# Mutating a minibinder against a restriction endonuclease

A glutamate sets its negative charge among largely hydrophobic strand residues on this target, a bacterial restriction endonuclease (possibly a single domain of it). The binder has 69 residues and three helices.

Target sequence: MKNLSPQGFEKLCQLILRSSGFEEVKVTGRTGDGGIDGHGVLRVNDFVSFSVIFQCKKYATSVGSPEIRNFRGAMVGRTDKGIFLTTGTFTQEAKREAVRDGVPPIELVDSSTLISILEKLELGVIAETKIVYTIDEEFFKSYK

Starting binder: SDDEPLSPAEMRVLAEMIKRYPLVFLDFLVKLQKLRAAGDERGMNRLFRNFYRYLKKNSAEFREMARAQ

Structure prediction before any mutation:
Amino acid sequence: MKNLSPQGFEKLCQLILRSSGFEEVKVTGRTGDGGIDGHGVLRVNDFVSFSVIFQCKKYATSVGSPEIRNFRGAMVGRTDKGIFLTTGTFTQEAKREAVRDGVPPIELVDSSTLISILEKLELGVIAETKIVYTIDEEFFKSYK
Amino acid sequence: SDDEPLSPAEMRVLAEMIKRYPLVFLDFLVKLQKLRAAGDERGMNRLFRNFYRYLKKNSAEFREMARAQ
């Protein structure tokens, strides 16, 4: 993860969305601060589907509420479902903005959530098993 | 039966939950897309029904949305 270029992260986010079942995933624009805007469609069945707008940004630190507010502005008149993906984290203010009352919620994907998604999709991960030993407390009760 | 489609009202509530949290319910989405690709309508009906029951049992948010319908 740490060695990805910004362009590599953008491609990975698109792959994640396509692997999650989103269709028509495409880049629709670039942000001035090193990210992309995109669009996709989530189809549930032949009659139910949702347009989704996404933004992904490779970030060393935290994404703040101004970024979330700007993304929400891009949703207006297009869709009420947005997904914001980052290699970084989100501030508490960003999280509050994402679920602010009276507006559609934005799904936030930080670095830990991103890794969990990759594991569920089995993308870029190798499964391993280990033997772990723990103390059998019952065994030692007669020596106390 | 588990093979029967959800009612339109049940489907609307389920779809809203999927719309709100698609990546939270990623395991469901992956199964759904595999069944869609295979054209397995009975399998899709079972998956929808099982997920509806699960959310009804385990999600207060879902129960509230279902009550409002």
């Amino acid at each position: 993860m740490k060695n990805l270029s910004p362009q590599g992260f953008e491609k990975l986010c698109q792959l994640i969305l396509r692997s999650s079942g989103f269709e028509e995933v495409k880049v629709t624009g670039r942000t001035g601060d090193g990210g992309i805007d995109g669009h996709g469609v989530l189809r549930v069945n032949d009659f139910v589907s949702f347009s989704v707008i996404f933004q992904c940004k490779k970030y060393a630190t935290s994404v703040g509420s101004p970024e979330i507010r700007n993304f929400r502005g891009a949703m207006v008149g297009r869709t009420d479902k947005g997904i914001f993906l980052t290699t970084g984290t989100f501030t508490q203010e960003a999280k509050r903005e994402a679920v602010r009352d009276g507006v559609p919620p934005i799904e936030l994907v930080d670095s830990s959530t991103l890794i969990s998604i990759l594991e569920k999709l089995e993308l870029g991960v190798i499964a391993e098993t280990k033997i772990v030993y723990t103390i059998d407390e019952e065994f030692f009760k007669s020596y106390k | 039966s588990d093979d029967e489609p959800l009612s339109p009202a049940e489907m609307r509530v389920l779809a809203e939950m999927i719309k709100r949290y698609p990546l939270v319910f990623l395991d469901f989405l992956v199964k759904l897309q595999k069944l869609r690709a295979a054209g397995d309508e009975r399998g899709m009906n079972r998956l929808f029904r099982n997920f509806y029951r699960y959310l009804k049992k385990n999600s207060a948010e879902f129960r509230e949305m279902a009550r409002a319908q």

That glutamate is the target's E107. Each round mutates the working design, the best binder so far. All structures and binding outcomes are computed, not measured.

## Round 1: L to N at position 29

Problem: In the binder's second helix, L29 rests against the target's L42. What is the expected effect of asparagine?

Solution: Essentially no effect on binding is expected. N29 only grazes the target's S20 and L42, so leucine's contact seems dispensable. L29 stays.

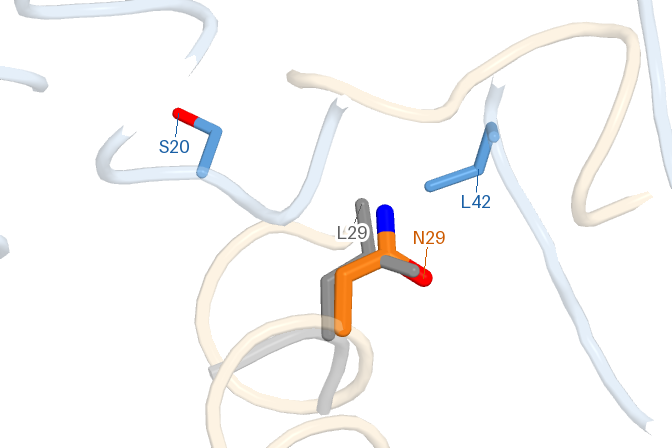
L to N at position 29 near S20 and L42, with the old side chain gray, the new one orange and target residues blue. In every panel, a dashed line is a polar contact in that particular model; the discussion ignores those that don't recur across predictions.

## Round 2: Y to H at position 21, L to I at position 26

Problem: The binder's loop residue Y21 brushes the target's E107, while L26, in helix 2, meets the target's S20, I117, K120 and L121. Is this pair harmful or helpful?

Solution: Neither, by prediction, and it is not kept. H21 brushes K81 and E107, and I26 preserves leucine's partners, so little changes.

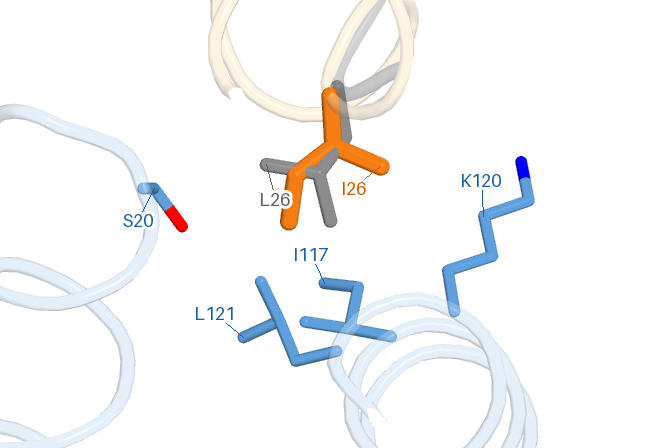
L to I at position 26, with target S20, I117, K120 and L121.

## Round 3: L to E at position 29

Problem: Binder L29 still contacts target L42. Does a glutamate variant retain, exceed or fall short of the working design's binding?

Solution: It is predicted to fall short and is dropped. No reliable pose emerges. A charge probably costs more beside this hydrophobic surface than neutral asparagine does.

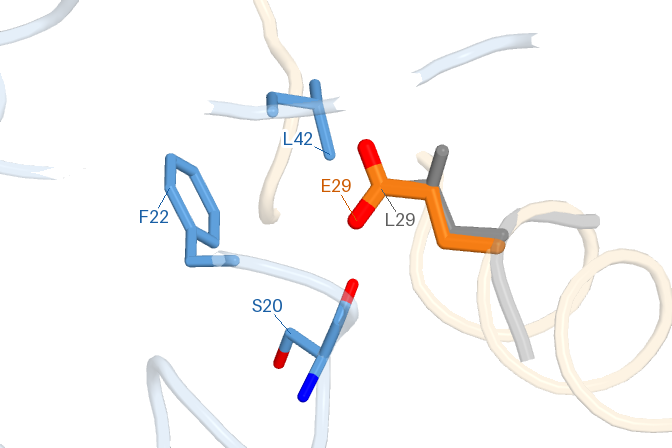
L to E at position 29, with target S20, F22 and L42.

## Round 4: L to A at position 29

Problem: Alanine trims the binder side chain facing target L42. Can I order it without worrying about losing binding?

Solution: Yes, predicted binding improves, and this becomes the working design. A29 touches the target's F22 and L42, and the pose shifts. Binder F25 gains target F22, binder P22 moves from F22 to V99, and the backbone hydrogen bond to target K81 passes from binder R20 to I18, which leaves V44. A small nonpolar residue may let the helix seat better.

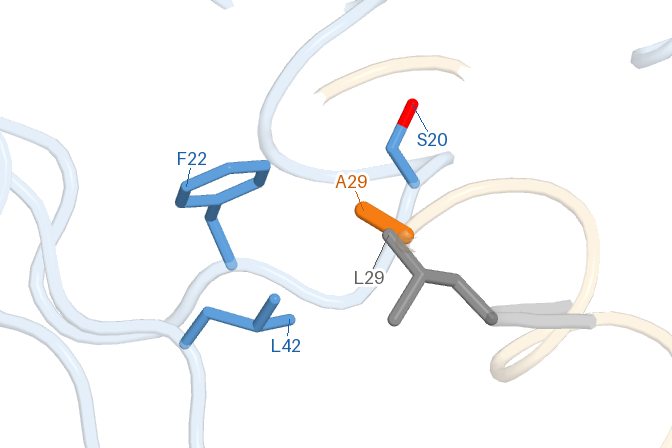
L to A at position 29, with target S20, F22 and L42.

## Round 5: R to T at position 36

Problem: Binder R36, in helix 2, hydrogen-bonds to the backbone of target R43 and V44. How is threonine expected to affect binding?

Solution: It is expected to diminish binding greatly, so R36 stays. The variant cannot be placed reliably. Threonine is probably too short to make arginine's bonds.

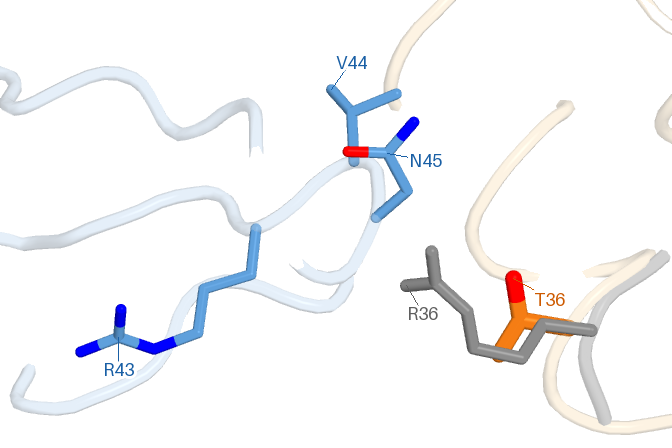
R to T at position 36, laid onto the earlier pose, with target R43, V44 and N45.

## Round 6: P to M at position 22

Problem: The binder's loop residue P22 lies against target V99. Does methionine harm or help the complex?

Solution: It is predicted to be harmful and is discarded. M22 reaches the target's F22, L42, F50, V52 and K81, and its backbone bonds to E107. But the pose shifts: binder F25 loses F22, and binder K19 loses its salt bridge to target D80. Methionine may be displacing a better-fitting phenylalanine.

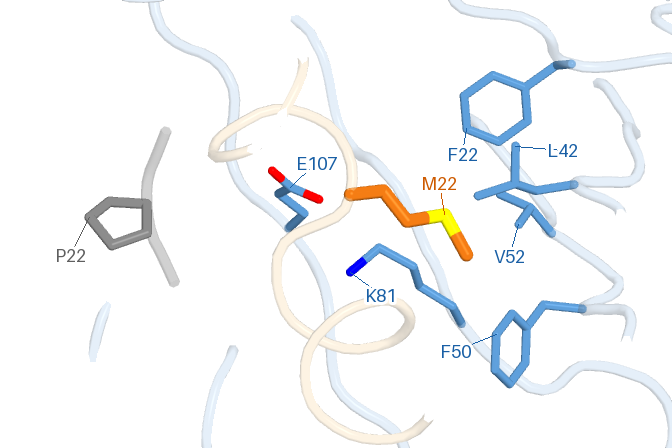
P to M at position 22, the old binder laid onto the new pose, with target F22, L42, F50, V52, K81 and E107.

## Round 7: F to H at position 28

Problem: Binder F28, in helix 2, only skims target V44. Does histidine retain, exceed or fall short of the working design's binding?

Solution: It falls far short in the prediction, with no dependable pose, so F28 stays. So light a contact does not explain the loss, though the hydrophobic ring may support the binder's fold.

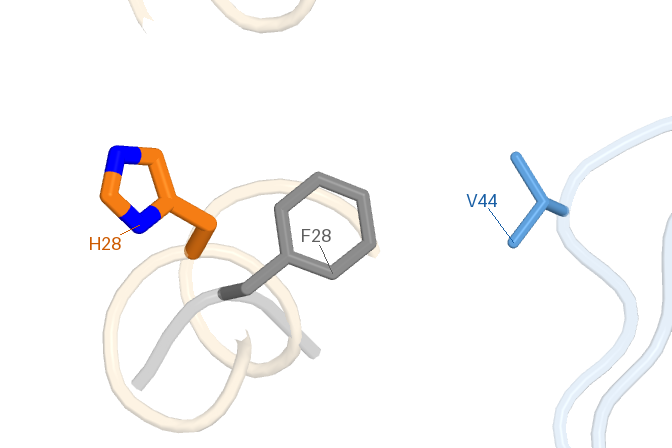
F to H at position 28, laid onto the earlier pose, with target V44.

## Round 8: V to G at position 24, V to I at position 30

Problem: Binder V24, in the loop, grazes target E107, and V30, in helix 2, contacts target L121. Can I order the pair without risking binding?

Solution: Yes, binding is predicted to improve, and both mutations carry forward. G24 still grazes E107, while I30 reaches S20 and I117 as well as L121. Fuller packing or a freer loop could be responsible, and neither mutation can be credited alone.

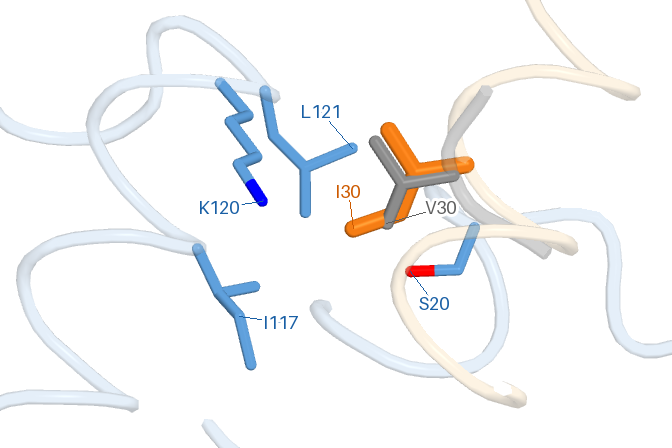
V to I at position 30, with target S20, I117, K120 and L121.

## Round 9: L to A at position 35

Problem: Binder L35, in helix 2, has no lasting target contact. What should alanine do to binding?

Solution: No real effect is expected, and L35 stays. A35 is likewise off the interface, which probably explains the tolerance, although binder F25 loses target I83.

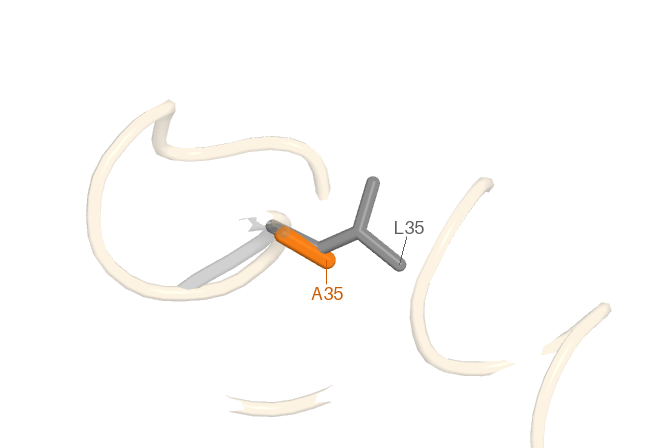
L to A at position 35, with no target residue close enough to draw.

## Round 10: A to W at position 15

Problem: In the binder's first helix, A15 sits against target F50. Is tryptophan harmful or helpful?

Solution: Harmful, according to the prediction, so A15 stays. W15 keeps F50, adds target V48 and hydrogen-bonds to the S49 backbone, but binder F28 loses target V44. The bulky ring may disturb packing elsewhere.

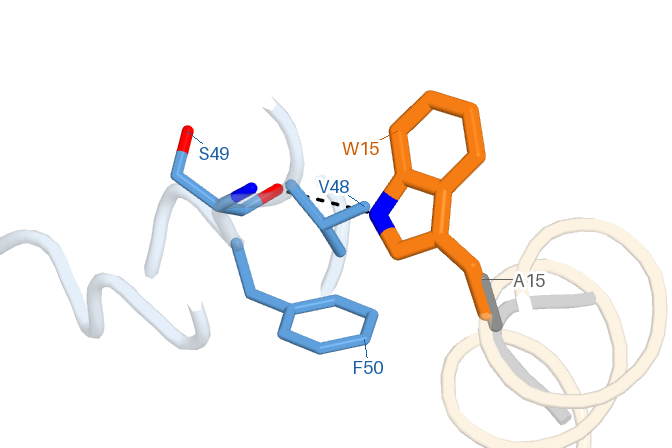
A to W at position 15, with target V48, S49 and F50.

## Round 11: Y to M at position 21

Problem: Binder Y21 now makes a backbone hydrogen bond to target K81. Does methionine retain, exceed or fall short of the working design's binding?

Solution: It is predicted to exceed it and is adopted. M21 keeps that bond. Binder K19 and G24 gain backbone bonds to target K81 and E107 respectively, while binder P22 loses target P105. A flexible, ringless side chain may help the loop settle.

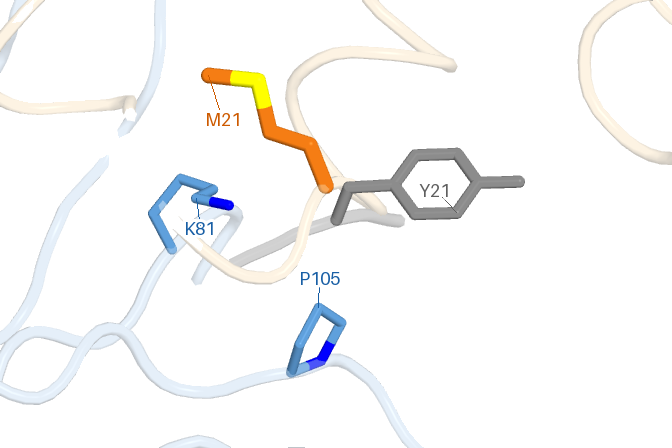
Y to M at position 21, with target K81 and P105.

## Round 12: Q to N at position 33

Problem: Binder Q33, in helix 2, lies against target S20 and G21. Can I order asparagine without losing binding?

Solution: Yes, predicted binding holds steady, and Q33 stays. N33 keeps both contacts and hydrogen-bonds to the target's S19 backbone, perhaps merely replacing a bond to water.

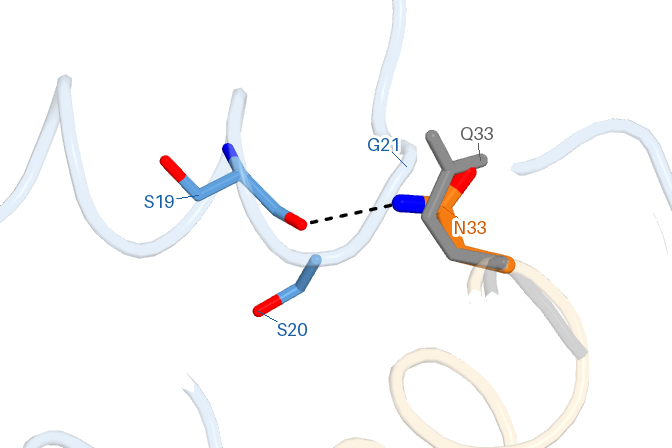
Q to N at position 33, with target S19, S20 and G21.

## Round 13: E to R at position 41

Problem: Binder E41, in helix 3, makes no persistent target contact. What is the expected effect of reversing its charge?

Solution: Binding is expected to stay about the same, and E41 remains. R41 also finds no steady partner, so its charge probably matters little.

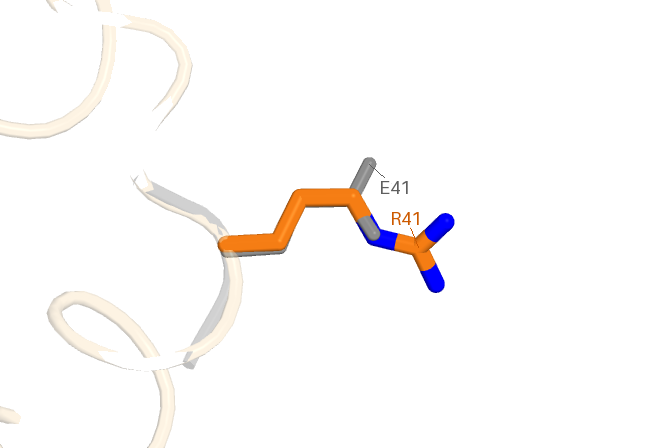
E to R at position 41, with no target residue close enough to draw.

## Round 14: L to I at position 26, Q to N at position 33

Problem: Binder L26 now touches target F22 and I83 and bonds to E107 through its backbone, while Q33 meets S20 and G21. Does the pair harm or help?

Solution: It is predicted to be roughly neutral and is not kept. I26 trades F22 for target I117 and loses the E107 bond, while N33 adds its S19 bond. These conservative changes seem to leave a similar fit.

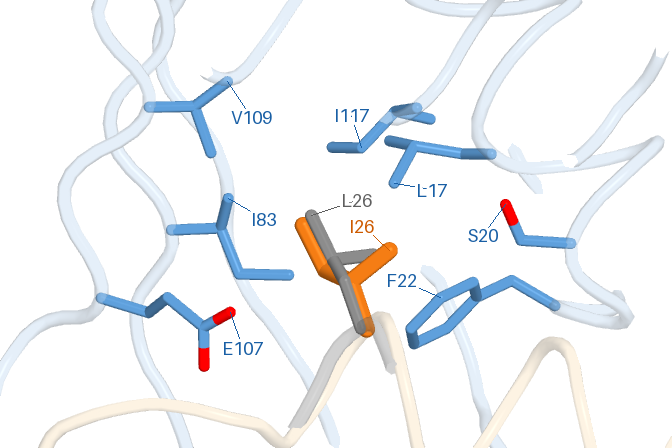
L to I at position 26, with target L17, S20, F22, I83, E107, V109 and I117.

## Round 15: K to D at position 19

Problem: Binder K19, in helix 1, contacts target F50, forms a salt bridge with D80 and makes a backbone bond to K81. Does aspartate retain, exceed or fall short of the working design's binding?

Solution: Predicted binding falls short, so K19 stays. D19 only skims the target's F50, K81 and P105, and binder A15 loses F50. Aspartate lacks lysine's reach and probably repels D80.

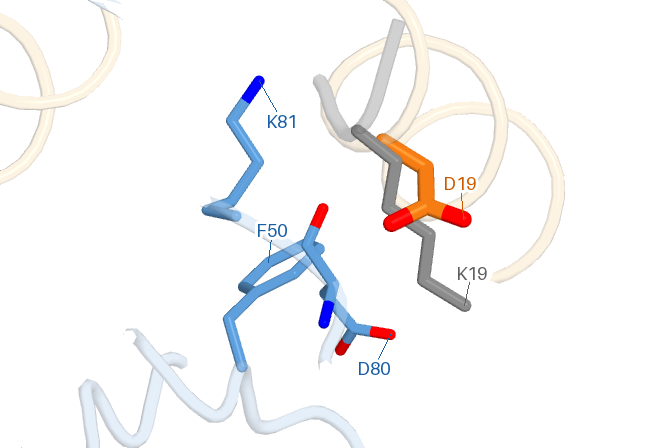
K to D at position 19, with target F50, D80 and K81.

## Round 16: L to I at position 26

Problem: Binder L26 touches target F22 and I83 and bonds to E107. Can I safely order isoleucine on its own?

Solution: Yes, binding is expected to hold steady, and L26 stays. I26 contacts I83 and target I117 and keeps the backbone bond. Either isomer seems to suit this hydrophobic patch.

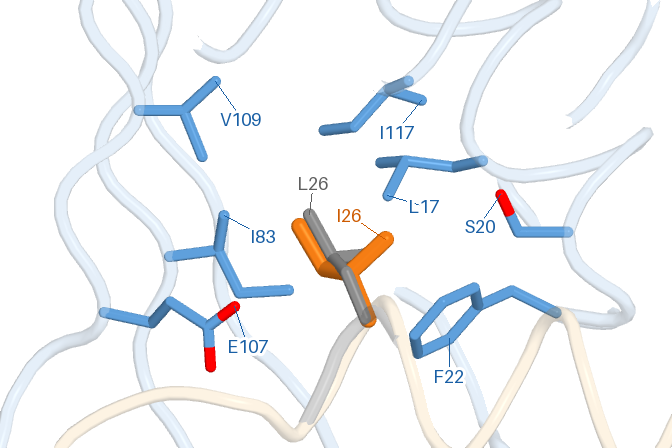
L to I at position 26, with target L17, S20, F22, I83, E107, V109 and I117.

## Round 17: G to R at position 24

Problem: Binder G24 makes a backbone hydrogen bond to target E107. What is arginine expected to do?

Solution: It is expected to diminish binding and is rejected. Despite its opposite charge, R24 merely grazes E107. Binder K19 loses its bond to target K81, F25 loses I83 and F28 loses V44. The loop may need glycine's small size or backbone freedom.

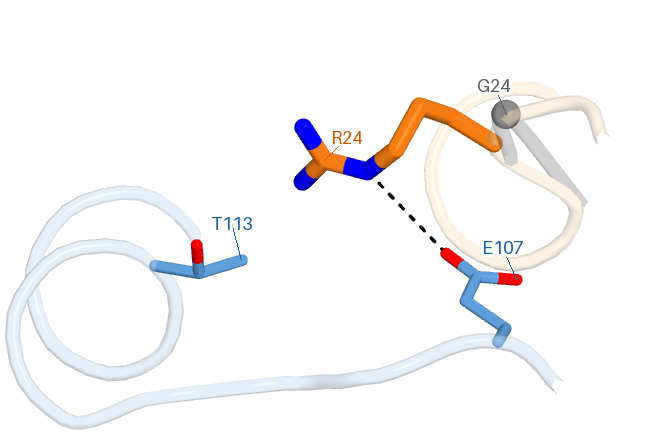
G to R at position 24, with target E107 and T113.

## What the target wants

The best design, from round 11, carries M21, G24, A29 and I30. It is predicted to bind far better than the start, with a confidently modelled interface.

Final binder: SDDEPLSPAEMRVLAEMIKRMPLGFLDFAIKLQKLRAAGDERGMNRLFRNFYRYLKKNSAEFREMARAQ

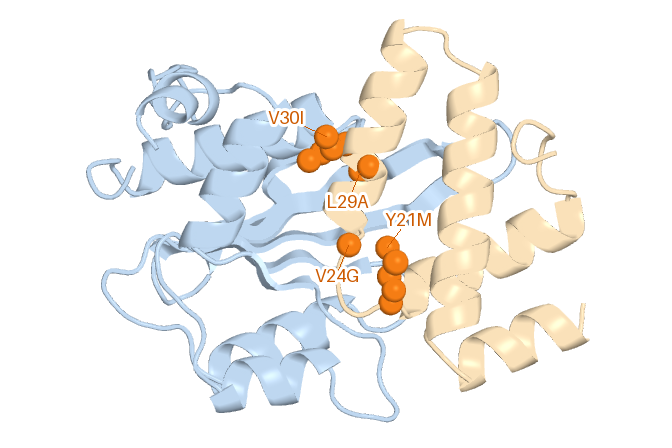
The final complex, target pale blue and binder pale orange, with mutated side chains as orange spheres.

The predictions favor a hydrophobic center. Binder F25, never mutated here, lies among the target's F22, L42, F50, V52, K81 and I83. Around it, they favor leucine or isoleucine at position 26, phenylalanine at 28 and alanine at 29, with I30 against target L121.

They also favor backbone hydrogen bonds, from binder positions 18, 19 and 21 to target K81 and from 24, 25 and 26 to target E107, with M21, P22 and G24 in the loop. Long, positive side chains serve the edges: binder K19 pairs with target D80, and R36 reaches the backbone of target R43 and V44. Positions 33, 35 and 41 tolerate the mutations tried.

The predictions argue against acids at 19 or 29, histidine at 28, threonine at 36, and larger residues at 15, 22 or 24, even when the new side chain adds contacts of its own.